The target is a helix-turn-helix transcriptional regulator from Thalassomonas, or possibly one domain of it. The binding site spans a loop near its N-terminus, several helices and its C-terminal tail. The binder is a nanobody of 113 residues. All structures and changes in binding described here come from computation, not experiment.

Target sequence: MSSAEQLLQFNESIRAEPLLPFTITPVKPVETLTAKELFFIHQLDKITAEHHHDLLFNSSVAAKLLATSQRQLHRKLTQLFQKNFTQYLGQYRLARALPLLKTGLQIVLICDMVGFSSPSYFAKCFKKTYGITPKQFQQGKR

Starting nanobody: QVQLQESGGGLVQPGGSLRLSCAASGTNSRLNDAGWYRQAPGKERELVASIYPGDIIWYAESVEGRFTISRDNVKNTLYLQMNSLKPEDTAMYYCRDFDYDSWGQGTQVTVSS

Computed backbone of the complex, before any changes:
């Protein structure tokens, strides 16, 4: 399927059914995004969902999967999220850890499942982002 | 860009109540992951209450049972209901959006006899 056919199919799908919420929210309200911007955000979310567990997933791999250059990928990430790829992926991995933490799984296992190389670094990044440790989050109530 | 504005602070007697509000405005103002911090004179800023996706809530031990965090997704506003206030709750209170690491200017809460 060509890139033009993929964009057309995507545009038709968003008119029929609204997209599910993105894991990483763009800086602009969704209703102000163009069809091309929405397509990019959706494709980025899709490949990141598929690959975030892989420690070798990086901007070079992501650019190839998106059929774009690393330079163009960086430009779009800055424009849409005010993040570089490392920041986007790190925040994605932390966000995916939230539902896993509520299952009661061991923190070391969750760290590995979401693609962090060490539990101590995971805990540090998690606390920096969410204000509490992963352990404290597990103890939080609904 | 997200802008946050706190309100609802003031002077109150011990045992009293205050309700703090944090209104989010700007391009993407949802407060999906957010919290209330406070900074007392001479102390470091500390997180006292936070809310996360799925309405998961966390409270610092010093405020649990007395403070209630909530949000209104229609108004894009975060609240902190503070009951049974004590002199040690005296601090500047700040709202933070975790997604964009955005802070408000703060609102002063003073609890004095």
């Amino acid at each position: 399927m060509s890139s033009a056919e993929q964009l057309l199919q995507f545009n038709e799908s968003i008119r029929a059914e609204p997209l599910l919420p993105f894991t990483i929210t763009p800086v602009k309200p969704v209703e102000t995004l163009t069809a091309k911007e929405l397509f990019f955000i959706h494709q980025l979310d899709k490949i990141t969902a598929e690959h975030h567990h892989d420690l070798l997933f990086n901007s070079s791999v992501a650019a190839k999967l998106l059929a774009t250059s690393q330079r163009q990928l960086h430009r779009k990430l800055t424009q849409l999220f005010q993040k570089n790829f490392t920041q986007y992926l790190g925040q994605y991995r932390l966000a995916r850890a939230l539902p896993l933490l509520k299952t009661g799984l061991q923190i070391v296992l969750i760290c590995d499942m979401v693609g962090f190389s060490s539990p101590s670094y995971f805990a540090k990044c998690f606390k920096k982002t969410y204000g509490i440790t992963p352990k404290q989050f597990q103890q939080g109530k609904r | 860009q997200v802008q946050l504005q706190e309100s609802g602070g003031g002077l109150v007697q011990p045992g009293g109540s205050l309700r703090l509000s944090c209104a989010a405005s700007g391009t993407n103002s949802r407060l999906n992951d957010a919290g209330w911090y406070r900074q007392a004179p001479g102390k470091e800023r500390e997180l006292v209450a936070s809310i996360y996706p799925g309405d998961i809530i966390w409270y610092a031990e010093s405020v649990e049972g007395r403070f209630t965090i909530s949000r209104d997704n229609v108004k894009n506003t975060l609240y902190l209901q503070m009951n049974s206030l004590k002199p040690e709750d005296t601090a500047m209170y700040y709202c933070r959006d975790f997604d964009y690491d955005s802070w408000g200017q703060g609102t002063q809460v003073t609890v004095s006899s």

Residues are numbered sequentially along each chain, not by an antibody scheme. Every mutation is in the nanobody, and each step starts from, and is compared with, the best design so far.

## Step 1: Y52→I and W58→I

In CDR2, Y52 packs against target Y130, I132 and F137 and hydrogen-bonds to the Y130 backbone, while W58 rests on target I132. With isoleucine at both positions, computed binding falls sharply, and no reliable pose emerges. Two smaller side chains may cover this hydrophobic patch poorly, though their effects cannot be separated.

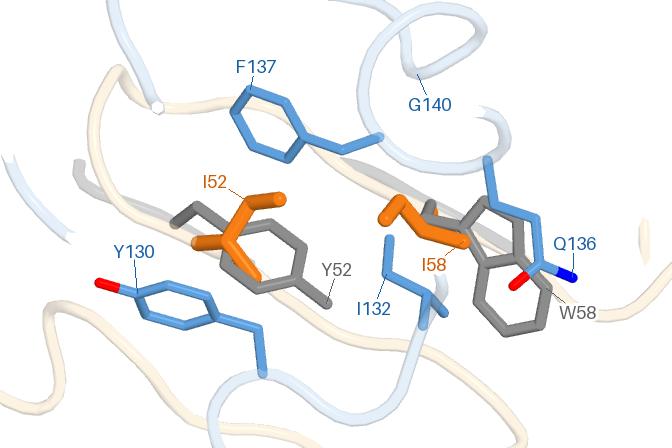
Y52→I and W58→I laid onto the earlier pose near target Y130, I132 and F137, with old side chains gray, new ones orange and target residues blue. These views use one predicted model apiece and draw its polar contacts as dashes; the text counts only contacts that most of the models share.

## Step 2: Y52→I and I56→V

Y52→I is now paired with a shortening of I56, which touches target K102, F137, G140 and R142. Computed binding again drops steeply, leaving the pose uncertain. Suspicion falls on the shared mutation: isoleucine branches close to the backbone and may fit position 52 badly.

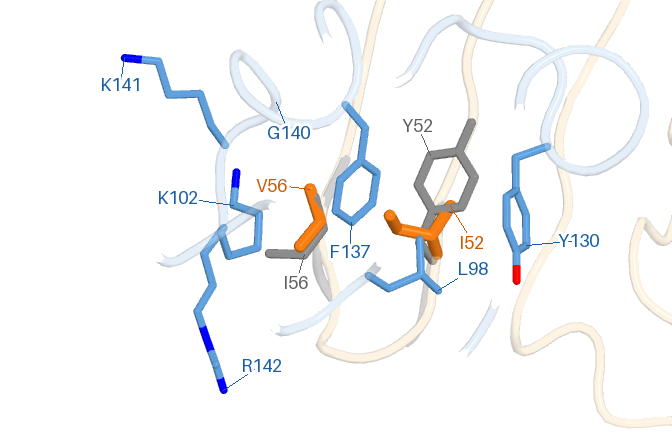
Y52→I and I56→V laid onto the earlier pose near target K102, Y130 and F137.

## Step 3: R96→K and D99→L

In CDR3, R96 hydrogen-bonds to the backbone of target K128, and D99 grazes target K83 and Q91. The pair of mutations lowers computed binding. K96 finds no stable partner, and L99 only brushes target Q91. Lysine may be unable to reproduce the reach and bonding geometry of arginine.

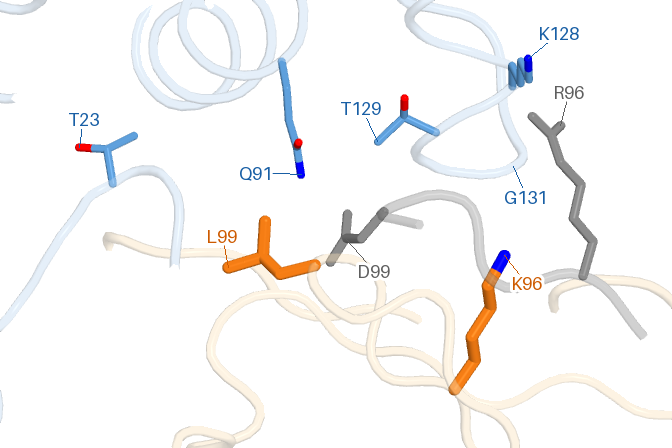
R96→K and D99→L with target Q91, K128 and T129.

## Step 4: G54→F

G54, in CDR2, has no side chain and scarcely meets target R142. Phenylalanine here raises computed binding, and the mutation is kept. Its ring lies against target R96 and P99, probably covering nonpolar surface that glycine leaves open. Other contacts shift too, with nanobody P53 now reaching target A95.

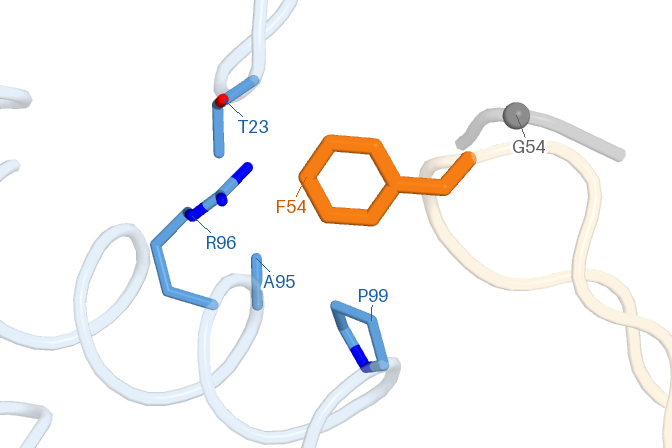
G54→F with target A95, R96 and P99, the old binder laid onto the new pose.

## Step 5: Y52→L and F98→M

Y52 now contacts target L98, Y130 and F137, still bonding to the Y130 backbone, and F98 in CDR3 leans on target Y130. Computed binding goes up, and both mutations are carried forward. L52 retains the packing without the hydrogen bond, M98 stays on target Y130, and F54 gains target A95. More flexible hydrophobic side chains may fit more snugly, but neither can be credited alone.

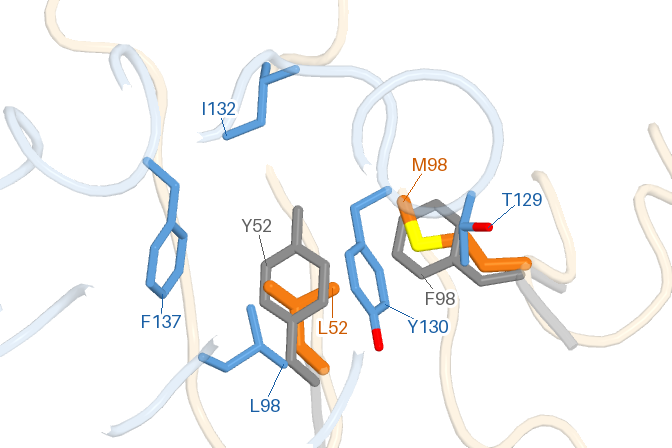
Y52→L and F98→M with target L98, Y130 and F137.

## Step 6: F54→T

The ring of F54 covers target A95, R96 and P99. With threonine in its place, computed binding plunges and no dependable pose is found. Together with the glycine comparison, this suggests that the position needs a large hydrophobic side chain.

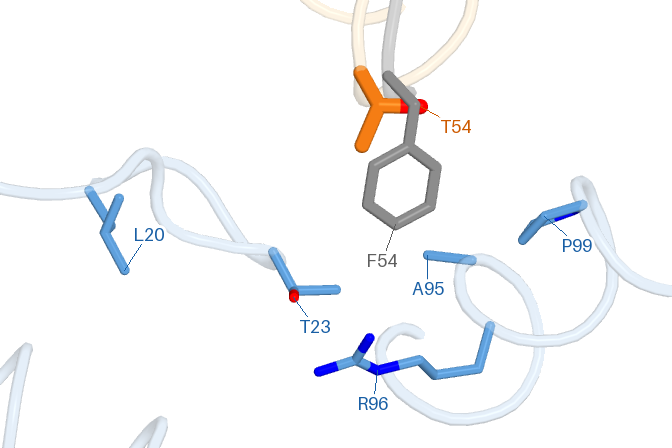
F54→T with target A95, R96 and P99.

## Step 7: L52→Y and I57→K

L52 sits against target L98, Y130 and F137, while I57 in CDR2 has no lasting target contact. Computed binding goes down. Y52 regains its hydrogen bond, but F54 loses target A95, and K57 barely reaches target K141. Tyrosine may displace its neighbors, or the added positive charge may be unwelcome beside the target's basic tail.

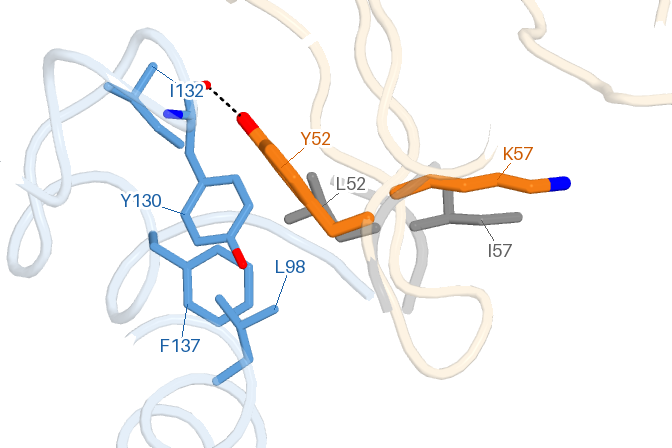
L52→Y and I57→K with target L98, Y130 and F137.

## Step 8: N28→T and P53→N

N28 in CDR1 touches target V27, and P53 in CDR2 packs against target A95, L98 and Y130. Computed binding hardly moves, and neither mutation is retained. T28 still meets target V27, while N53 trades proline's packing for a hydrogen bond to the backbone of target T23. The gain and loss may roughly cancel.

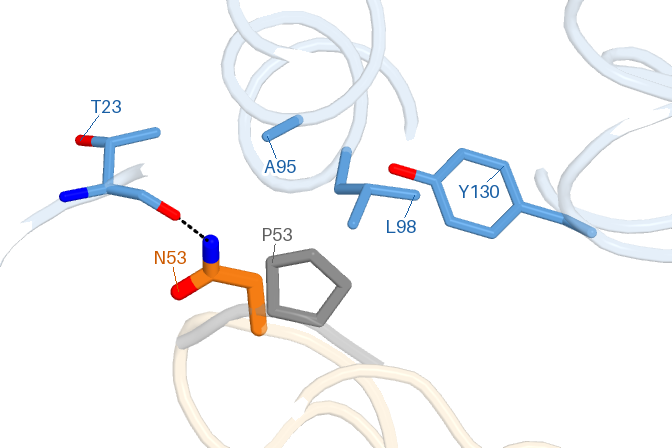
P53→N with target T23, A95, L98 and Y130.

## Step 9: D99→Q

D99 hydrogen-bonds to target Q91 through its own backbone. Glutamine leaves computed binding about level, so the best design so far stands. Q99 bonds to target K83 as well as Q91, but still through its backbone, which suggests that the longer side chain adds little here.

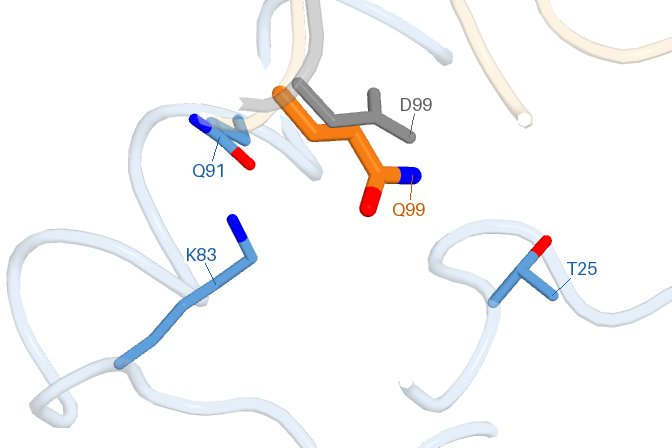
D99→Q with target T25, K83 and Q91.

## Step 10: L52→E

L52 occupies the patch formed by target L98, Y130 and F137. Glutamate brings a large fall in computed binding, with no trustworthy pose. The likely reason is the cost of burying a charge among hydrophobic groups.

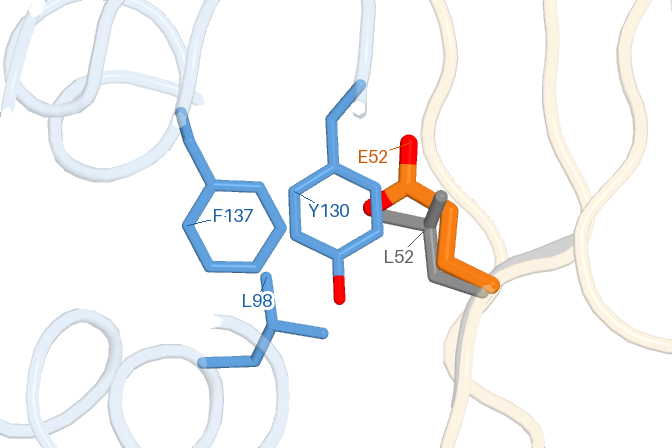
L52→E laid onto the earlier pose near target L98, Y130 and F137.

## Step 11: P53→N and D99→Q

Two earlier mutations are combined, replacing P53, which rests on target A95, L98 and Y130, and D99, whose backbone bonds to target Q91. Computed binding rises, and both are kept.

N53 bonds to the backbone of target T23. Q99 now packs against target I24 and bonds to the T23 and T25 backbones and the T25 side chain. Nanobody N28 and N32 also gain hydrogen bonds along this loop. Since neither mutation helped in its earlier setting, they appear to cooperate, perhaps by seating the nanobody where its amides can reach the loop's exposed backbone.

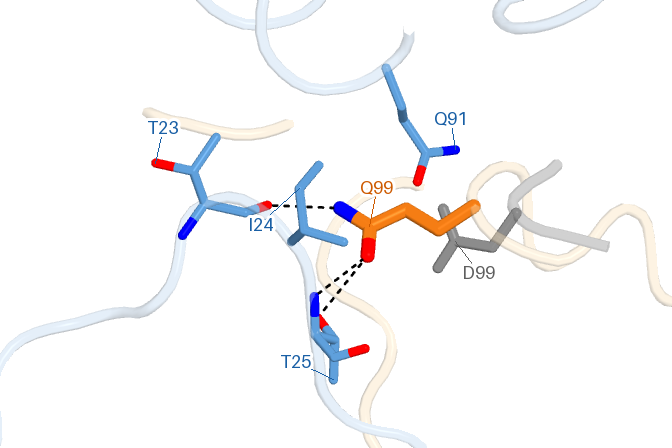
D99→Q with target T23, I24, T25 and Q91.

## Step 12: M98→I and Q99→N

M98 touches target Y130, and Q99 engages target T23, I24, T25, K83 and Q91. Computed binding drops a long way. I98 packs against target T129 and Y130, while N99 keeps K83 and Q91 but loses the loop. Asparagine, one carbon shorter than glutamine, probably cannot span the gap, although I98 may share the blame.

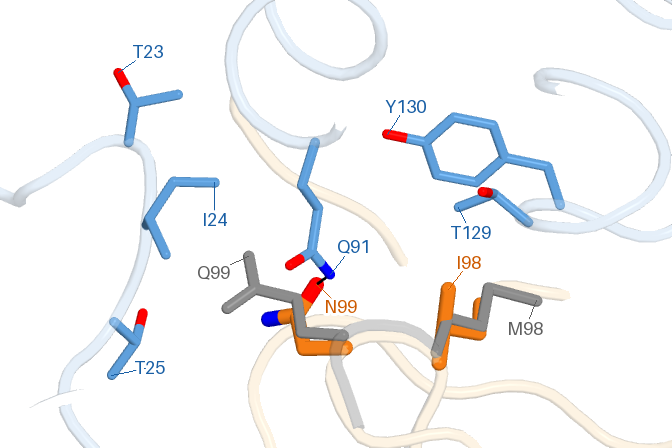
M98→I and Q99→N with target T23, T25, Q91 and Y130.

## Step 13: N28→S and R96→F

N28 pairs backbone to backbone with target V27, and nanobody R96 bonds to the backbones of target K128 and T129. The mutations cut computed binding heavily, and the pose becomes unreliable. R96→F is the likelier cause, since serine retains the backbone groups while phenylalanine cannot supply arginine's hydrogen bonds.

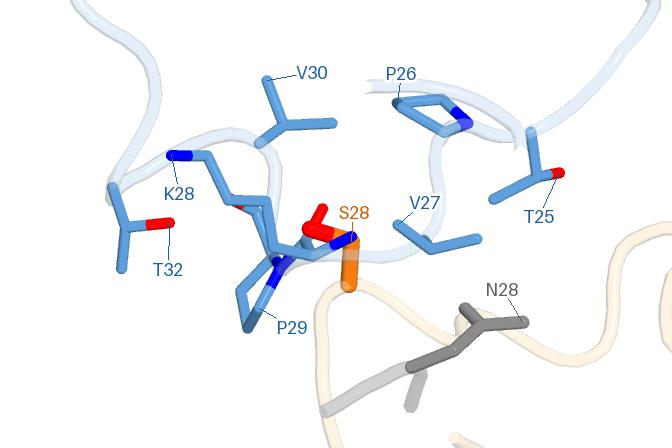
N28→S laid onto the earlier pose near target P26, V27 and K28.

## Step 14: N53→Y and Y100→F

N53 bonds to target T23. Y100, in CDR3, bonds to the backbones of target T25 and F81 and packs against V27, F81 and K83. Computed binding is much lower. Y53 contacts target P21, F22 and T23, but F100 only packs against T25 and V27, with both hydrogen bonds gone. The missing hydroxyl may matter, as may the added bulk at position 53.

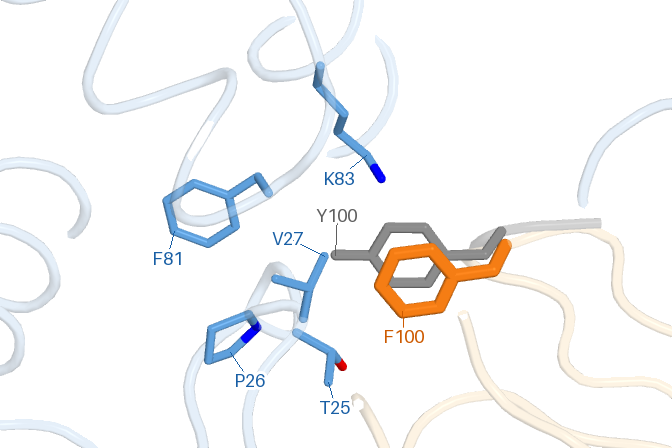
Y100→F with target T25, V27, F81 and K83.

## Step 15: T27→I

T27, in CDR1, only skims target V27, K28 and P29. Computed binding is essentially unchanged, and the mutation is set aside. I27 packs against target P29, while Y100 loses its packing on target F81. Extra nonpolar contact at this edge seems to offer little net benefit.

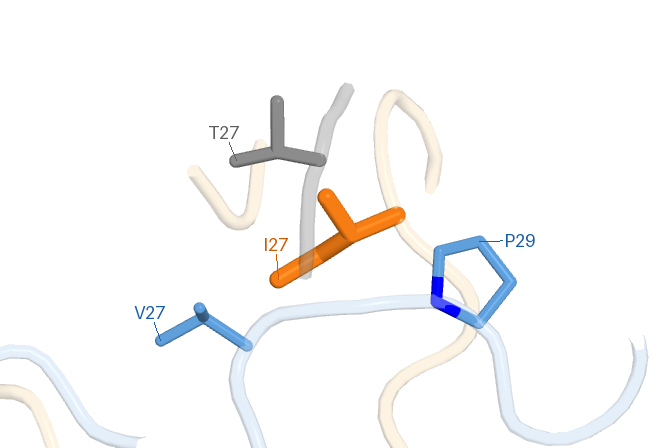
T27→I with target V27 and P29.

## Step 16: L52→F and Y100→R

L52 contacts target L98 and Y130, and Y100 bridges target T25 and V27 to F81 and K83. Computed binding declines. F52 adds target F137, whereas R100 touches V27 and bonds to the P26 backbone but loses T25, F81 and K83. The broken bridge is a plausible cause, though F52 is not tested alone.

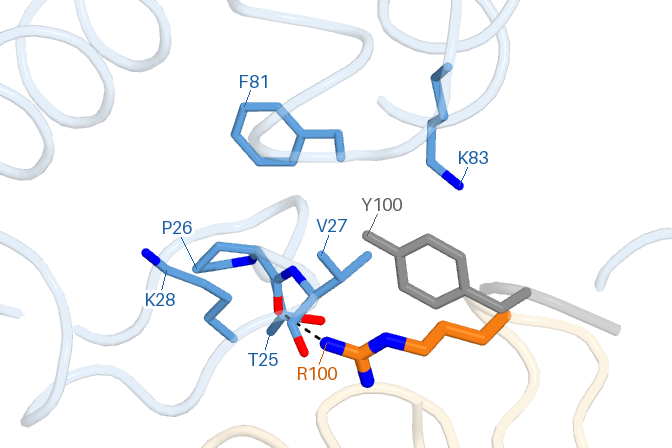
Y100→R with target P26, V27, F81 and K83.

## Step 17: W58→Y

W58 lies on target I132 and F137. With tyrosine, computed binding holds about steady, and the mutation is not adopted. Y58 keeps both contacts and adds target G140, while Y100 loses its packing on target F81. Either aromatic ring appears adequate here.

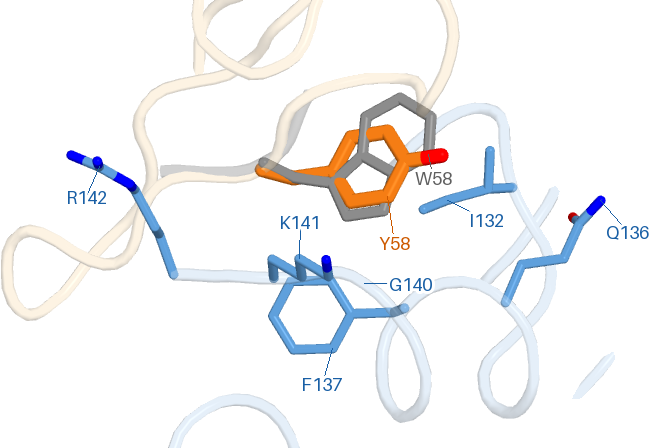
W58→Y with target I132, F137 and G140.

## What the predictions favor

The best design overall comes from step 11 and carries Y52→L, P53→N, G54→F, F98→M and D99→Q. Its computed binding is far above that of the starting nanobody, and its interface is predicted with confidence.

Final nanobody: QVQLQESGGGLVQPGGSLRLSCAASGTNSRLNDAGWYRQAPGKERELVASILNFDIIWYAESVEGRFTISRDNVKNTLYLQMNSLKPEDTAMYYCRDMQYDSWGQGTQVTVSS

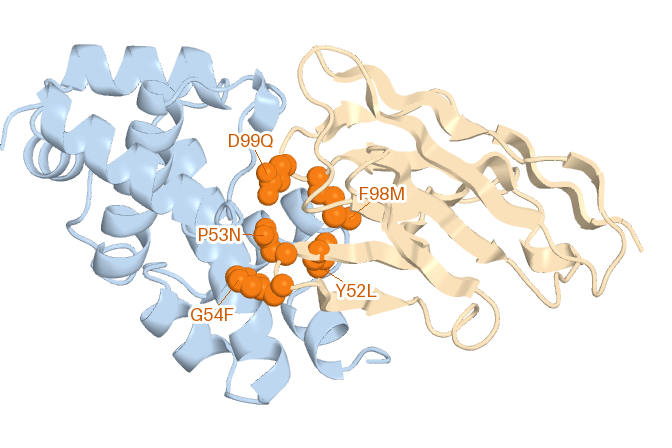
The final complex, with the target pale blue, the nanobody pale orange and side chains that differ from the start as orange spheres.

The predictions favor hydrophobic cover for the target's helices and nearby residues. That means leucine at nanobody position 52 against target L98 and Y130, phenylalanine at 54 against R96 and P99, an aromatic ring at 58 against I132 and F137, and methionine at 98 against Y130.

The target's exposed backbone calls for polar side chains with the right reach. Nanobody N53 and Q99 together engage the loop from target T23 to T25, Y100 links that loop to target F81, and R96 bonds to target K128 and T129.

The clearest mutations to avoid are glutamate at 52 and threonine at 54. Isoleucine at 52, a shorter amide at 99 and replacements of nanobody R96 or Y100 also accompany lower computed binding, though only in paired mutations, so those warnings are less certain.